# A minibinder for acyl-CoA thioesterase

The target is acyl-CoA thioesterase: MMKKSMKESQICIGNLMEPQQANVSGNVHGGEIMKLMDNTAGIVAHRHARSNTVTARVDGLEFIKPIHIGNLVTFEGRLTYVGRSSMEVLVKVYVEDLEIENSKKLALTGYFTMVALDEKGGPKEVPQLLPETPEEERLFSEGKKRYLSRKKN

The starting binder is: DELEKKIEKVEKKFAKKLEKLLEKLKDNPELAKKLEKYAKKGKAFVPKKADTFEEIEVFGDLSIAIMEFLADIWQVKNQ

Predicted starting complex, target first:
Amino acid sequence: MMKKSMKESQICIGNLMEPQQANVSGNVHGGEIMKLMDNTAGIVAHRHARSNTVTARVDGLEFIKPIHIGNLVTFEGRLTYVGRSSMEVLVKVYVEDLEIENSKKLALTGYFTMVALDEKGGPKEVPQLLPETPEEERLFSEGKKRYLSRKKN
Amino acid sequence: DELEKKIEKVEKKFAKKLEKLLEKLKDNPELAKKLEKYAKKGKAFVPKKADTFEEIEVFGDLSIAIMEFLADIWQVKNQ
């Protein structure tokens, strides 16, 4: 049975927020941020499953700081738990003013449940997740609790 | 006021996205009814028995649309 570490699929992606990523009223579009978060989660899930994946749900969305045009926005994605065909990805979004030293701050977090698909479009079994550090063990334990809580619904 | 108009634009955008999702389900009225029910709750929520690919994908799309709406509202209120 194949096992993979959280590090094997983890990714960090930067995006400089530009005017075309704002809506027509000039506001930075929260939907653009969500699309980038979803893309990040998809990459992590794809790397782990090595097959197509779809987003089944988004949970635990926490808004901390607003995001403005001109910010560097960094998306960090990592697995926290896997079920049989499902994978939970924690996406953290950081904002930074490139002109200010040590200005990087957490702006948004969310948990994405991804489902791996085979070539026929049905659920595909994914490798087990192997936590390697105390922090990773904590993330895995907390992810398991969320997974079990979701199954009761 | 200006904030109220921005919120209305975000609400109309969400309504359009929901309409598009329901249109994809025109041949599956039971799933369309289910989707509309969960959209009114305003929570990104996959039913316990969403076992088919179509159900998983559709409720995933709804979850994203709801989260995009919440993110848009947050940004409008905090800019």

Every structure and outcome here reflects a model's prediction of the interface, and none comes from an experiment.

## Helix 3 and the binder's tail

G60A/M67I scores far below the starting design, our first running best. Binder Gly60 shares a backbone hydrogen bond with target Ala56, while Met67 lies against target Met34, Val58 and Leu61. An added methyl or a branched side chain might crowd these close approaches, but the model cannot place the variant reliably.

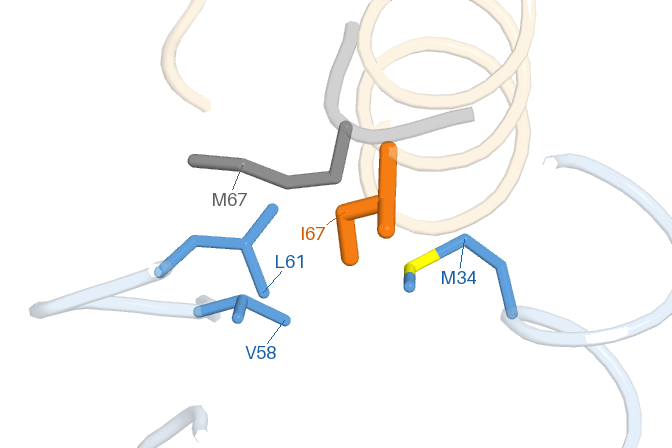
M67I beside target Met34, Val58 and Leu61, with the old side chain gray, the new one orange and target residues blue. These views use one predicted model apiece and draw its polar contacts as dashes; the discussion ignores those that don't recur across predictions.

K48Q/Q75E brings a large predicted loss and no dependable placement. Binder Lys48 originally touches target Asn153, and Gln75 hydrogen-bonds to the backbone of target Ile67. Glutamate lacks glutamine's side-chain hydrogen-bond donor, which may matter here.

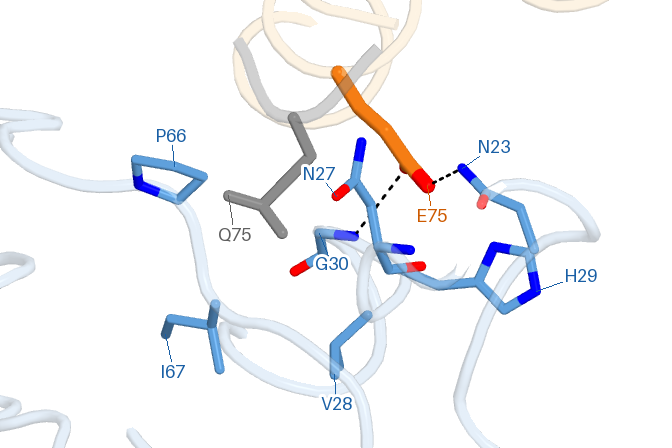
Q75E among target Asn27, Val28, Pro66 and Ile67.

With G60K/Q79L, predicted binding is greatly reduced and the docking is uncertain. Lysine puts a long chain where the binder approaches target Ala56. Leucine removes the amide of Gln79, which touches target Asn27 and bonds to the target's Ile67 backbone. Either could be responsible.

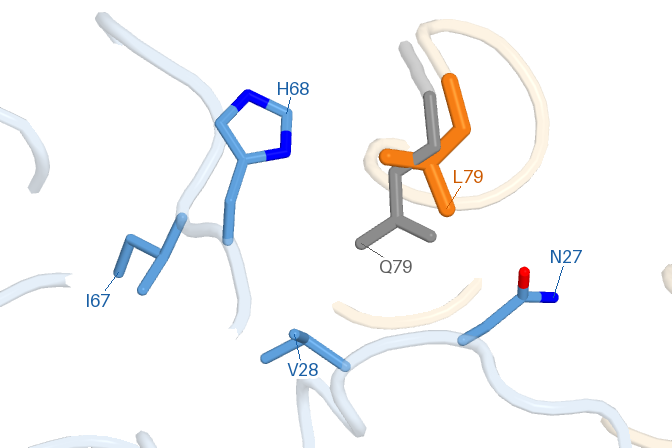
Q79L near target Asn27 and Ile67, with the variant laid onto the earlier design's pose.

K13E/E68R/D72P is far less likely to bind, by the model, which finds no clear position for it. Binder Lys13 has no lasting contact, but Glu68 rests against target Gly31 and Met34, and Asp72 bonds to the backbone of target Gly30 and Gly31. Proline would forfeit those bonds and probably distort the helix.

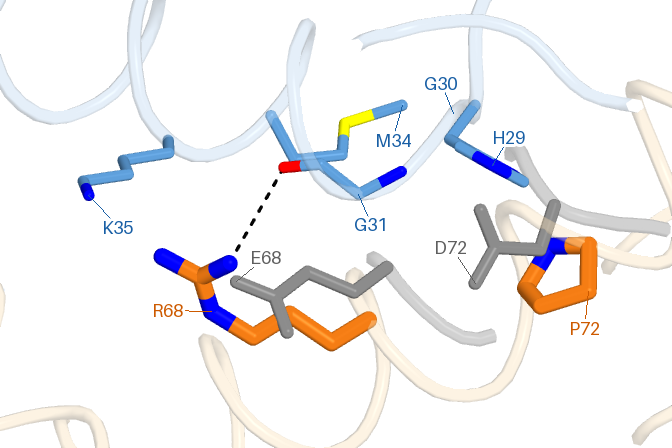
E68R/D72P beside target Gly30, Gly31 and Met34.

## The binder's loop and the face of helix 3

A44V/K48M/E68Q scores below the running best. Binder Ala44 only grazes the target strand around Arg57, while the other substitutions remove charges facing target Asn153 and Met34. With the placement unresolved, contacts cannot explain the loss.

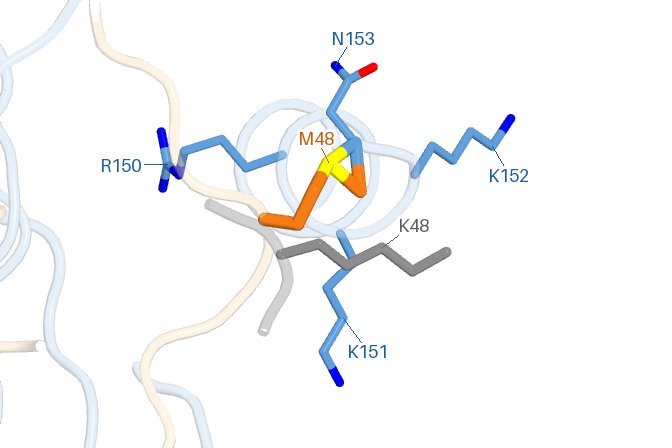
K48M near target Arg150 through Asn153.

Predicted binding falls sharply with I56N/F59M/D72K, and the binder's position becomes doubtful. Binder Ile56 covers target Ala56, which Phe59 just brushes. Asparagine makes that contact polar, and Lys72 cannot accept hydrogen bonds from the target's glycine backbone as aspartate can, a plausible cost.

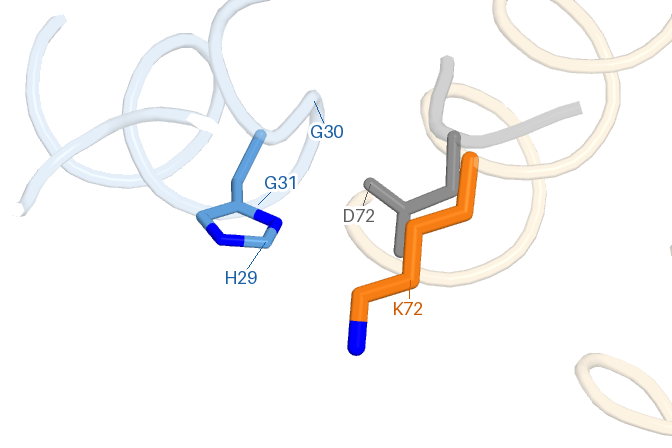
D72K facing target His29, Gly30 and Gly31.

K13F/V46T/E68N gives a predicted loss, without a trustworthy complex. Threonine adds a hydroxyl where binder Val46 meets target Arg57, and asparagine shortens the side chain facing target Gly31 and Met34. The cause remains open.

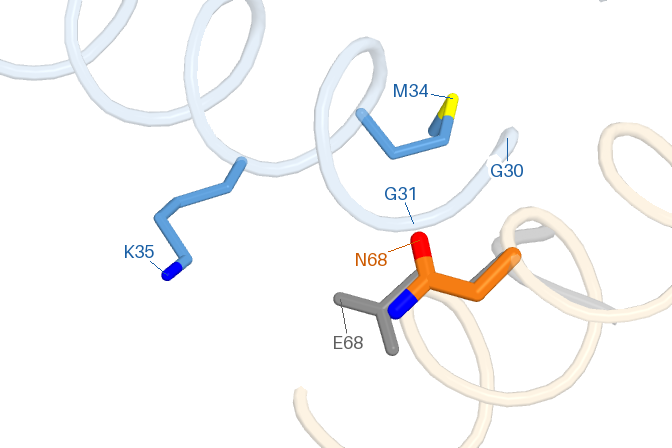
E68N near target Gly31, Met34 and Lys35.

F53R/I64L/E68Y is less likely to bind, by the model, and its docking is again unsettled. Arginine replaces a nonpolar contact with target Leu117, leucine reshapes the contact with target Thr55, and tyrosine brings a ring toward target Gly31. Misplaced charge or bulk could account for this.

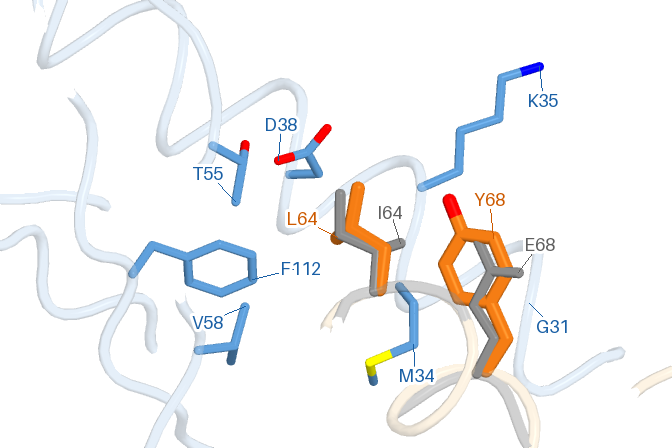
E68Y/I64L among target Gly31, Met34, Asp38 and Thr55.

K13E/L70M/W74I produces a large predicted loss, with no convincing placement. Binder Leu70 touches target Phe63, and Trp74 spreads across target Phe63, Ile64 and Lys65. Isoleucine may be a poor substitute for that flat ring.

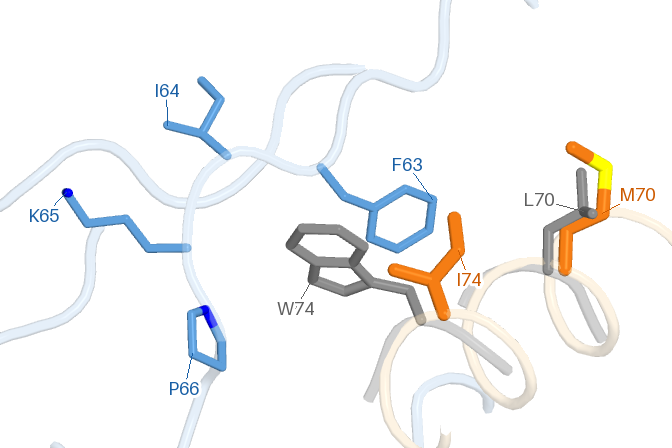
W74I/L70M along target Phe63 through Pro66.

## Around target Met34 and Leu117

With I64L/E68A, predicted binding is improved, and this becomes the running best. Binder Leu64 keeps target Thr55 and also reaches Asp38 and Val58. Ala68 retains target Met34 but lets go of Gly31. Leu64 also appears in the lower-scoring F53R/I64L/E68Y, so that loss probably involves the arginine or tyrosine.

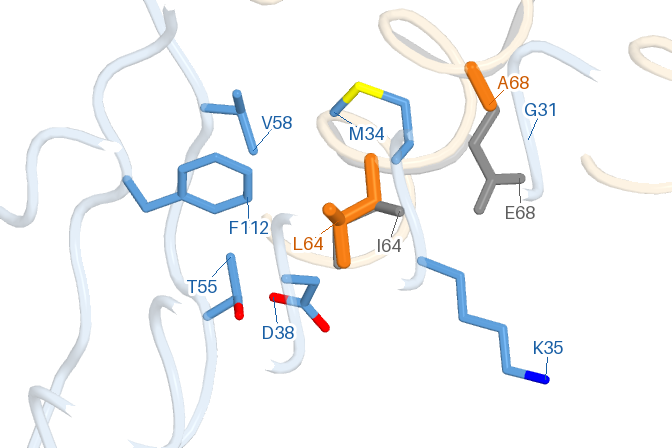
I64L/E68A among target Met34, Asp38, Thr55 and Val58.

K13D/K48L/F53Y scores below the new running best. Binder Leu48 loses the lysine's hydrogen bond to the backbone of target Arg150 and its contact with Lys152. Tyr53 keeps target Leu117 and Gly121, Asp13 loses a glancing contact with target His29, and binder Phe45 gains target Arg57. The missing hydrogen bond is a possible cause.

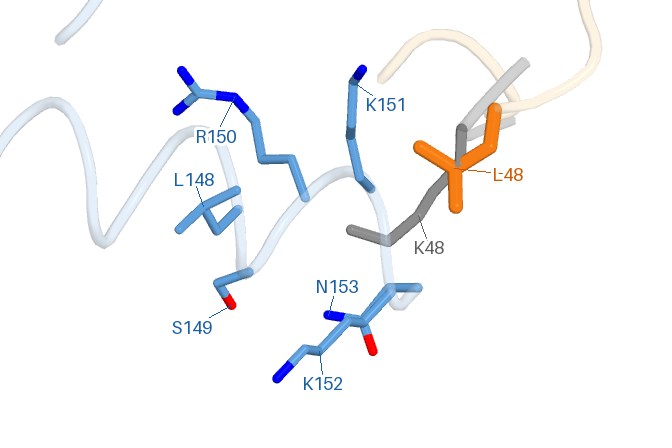
K48L beside target Arg150, Lys151, Lys152 and Asn153.

F53M/W74F yields a predicted gain and is carried forward. Flexible binder Met53 keeps target Leu117 and trades Gly121 for Gly122 and Pro123. Phe74 holds target Phe63, Lys65 and Pro66 while releasing Ile64, so a smaller ring seems sufficient. Binder Glu57 also picks up target Val54.

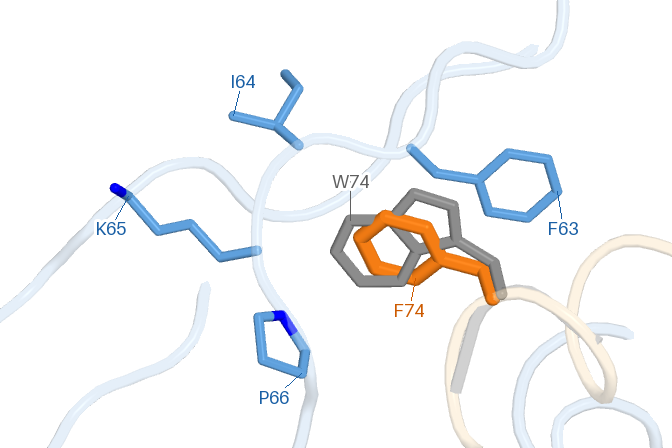
W74F against target Phe63, Lys65 and Pro66.

I56M/A68S leaves predicted binding essentially unchanged, and is not kept. Binder Met56 extends beyond target Ala56 to Val115, and Ser68 preserves the contact with target Met34, while Gln75 loses target Ile33. Position 68 appears to tolerate another small residue.

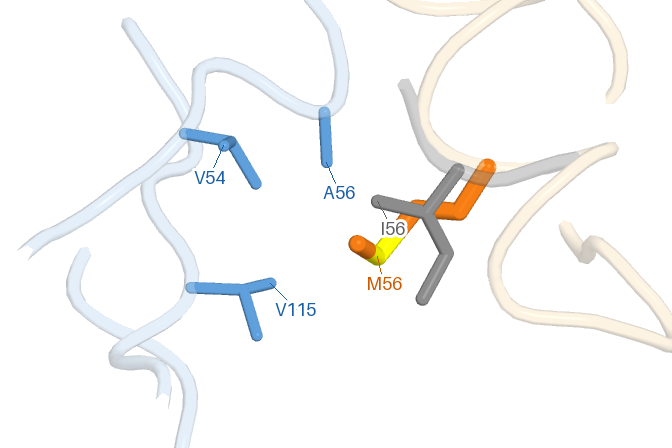
I56M near target Val54, Ala56 and Val115.

## Target Phe63 and the neighboring helix

K13E/M67A/A71F scores above the running best and replaces it. Binder Ala67 gives up target Val58 and Leu61 but keeps Met34. Phe71 adds target Ile33, Ile67 and Leu108 to the Gly30 and Phe63 that alanine touched, while Glu13 has no lasting contact. Binder Ala68 gains target Gly30 and Phe74 regains Ile64, though Gln75 shifts toward Asn27 and loses its bond to Val28. Shrinking position 67 may make room, a helical turn away, for a ring that fills this hydrophobic pocket, but neither substitution is tested alone.

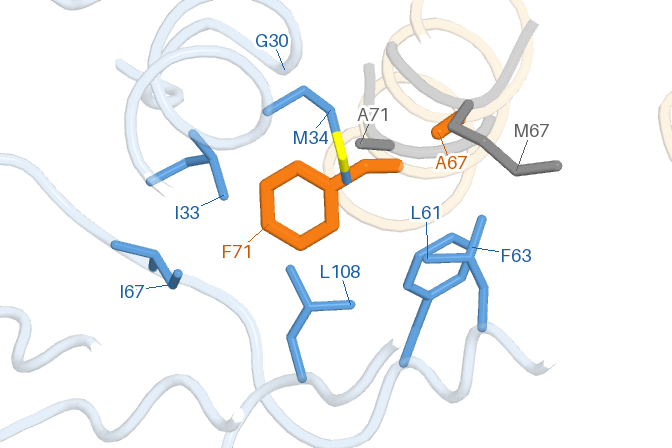
A71F/M67A among target Ile33, Met34, Phe63, Ile67 and Leu108.

K6A/L64Y greatly reduces predicted binding. Binder Ala6 sheds only a faint contact with target Ser25. Tyr64 leaves target Thr55 and Val58 for Met34 and Lys35, keeping Asp38 and bonding to the backbone of Gly31 and Lys35, while Ala68 loses target Gly30. The new hydrogen bonds apparently fail to compensate for leucine's fit against the strand.

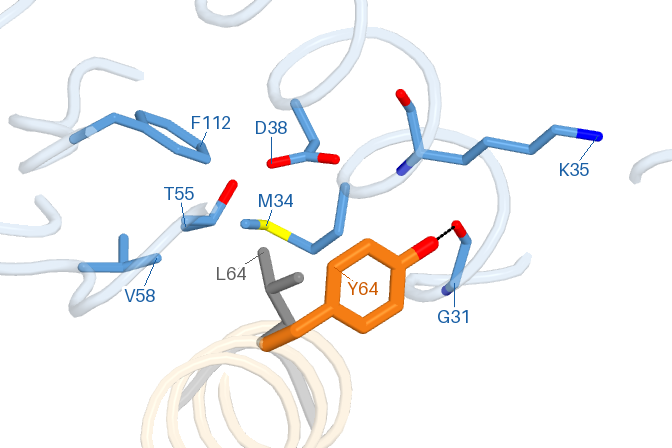
L64Y among target Gly31, Lys35, Asp38, Thr55 and Val58.

K34L/E57K/L70Q is more likely to bind, by the model, and is kept. Binder position 34 remains off the interface, Lys57 still touches target Val54, and Gln70 still touches target Phe63. Elsewhere, binder Phe45 gains target Arg57, Val46 gains Ala56 and Gln75 recovers its bond to Val28, while Gly60 loses its bond to Ala56. The substituted residues keep the same partners, so their contacts do not explain the gain.

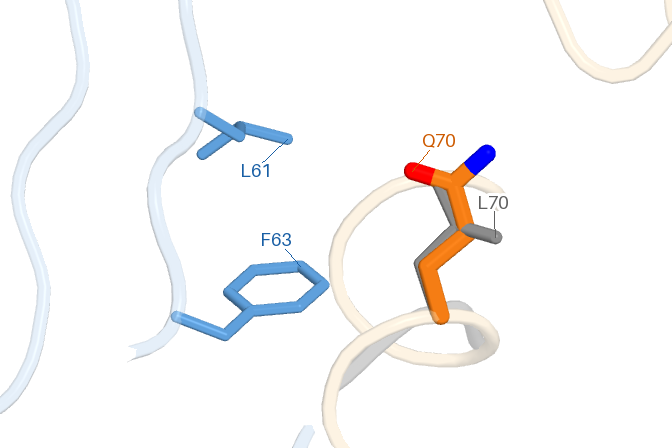
L70Q beside target Leu61 and Phe63.

## What the target wants

That last design is the overall best, scoring far above the start with a confidently predicted interface. It carries K13E/K34L/F53M/E57K/I64L/M67A/E68A/L70Q/A71F/W74F: DELEKKIEKVEKEFAKKLEKLLEKLKDNPELAKLLEKYAKKGKAFVPKKADTMEEIKVFGDLSLAIAAFQFDIFQVKNQ

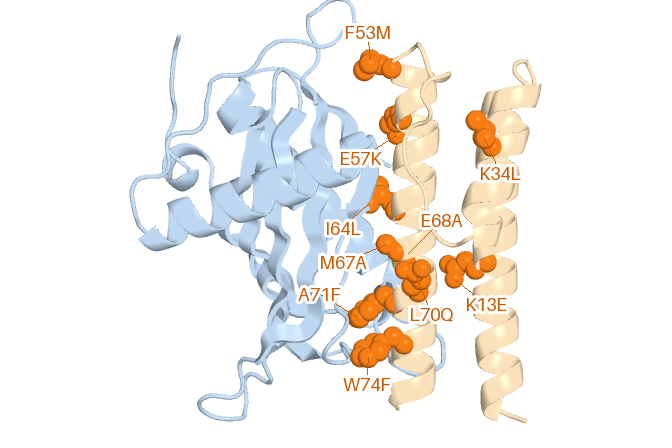
The final complex, with the target pale blue, the binder pale orange and side chains that differ from the start as orange spheres.

The predictions favor an interface carried by binder helix 3, with large and small side chains fitted together. Leu64 sits against target Asp38, Val58 and Phe112, and alanines at 67 and 68 flank target Met34. Phe71 fills the pocket of target Ile33, Phe63, Ile67 and Leu108, while Phe74 covers the target loop from Phe63 to Pro66. At the margins, flexible Met53 meets target Leu117 and Pro123, and long polar residues are accepted at 57 and 70.

The predictions also favor keeping binder Ser63, Asp72 and Gln75, which bond to the target backbone at Val58, Gly30, and Val28 and Ile67 respectively, although Ser63 is never varied. They argue against tyrosine at 64, anything larger than glycine at 60, bulky replacements at 68, proline or lysine at 72, and a nonaromatic residue at 74. Because every design combines substitutions, each of these preferences remains an inference.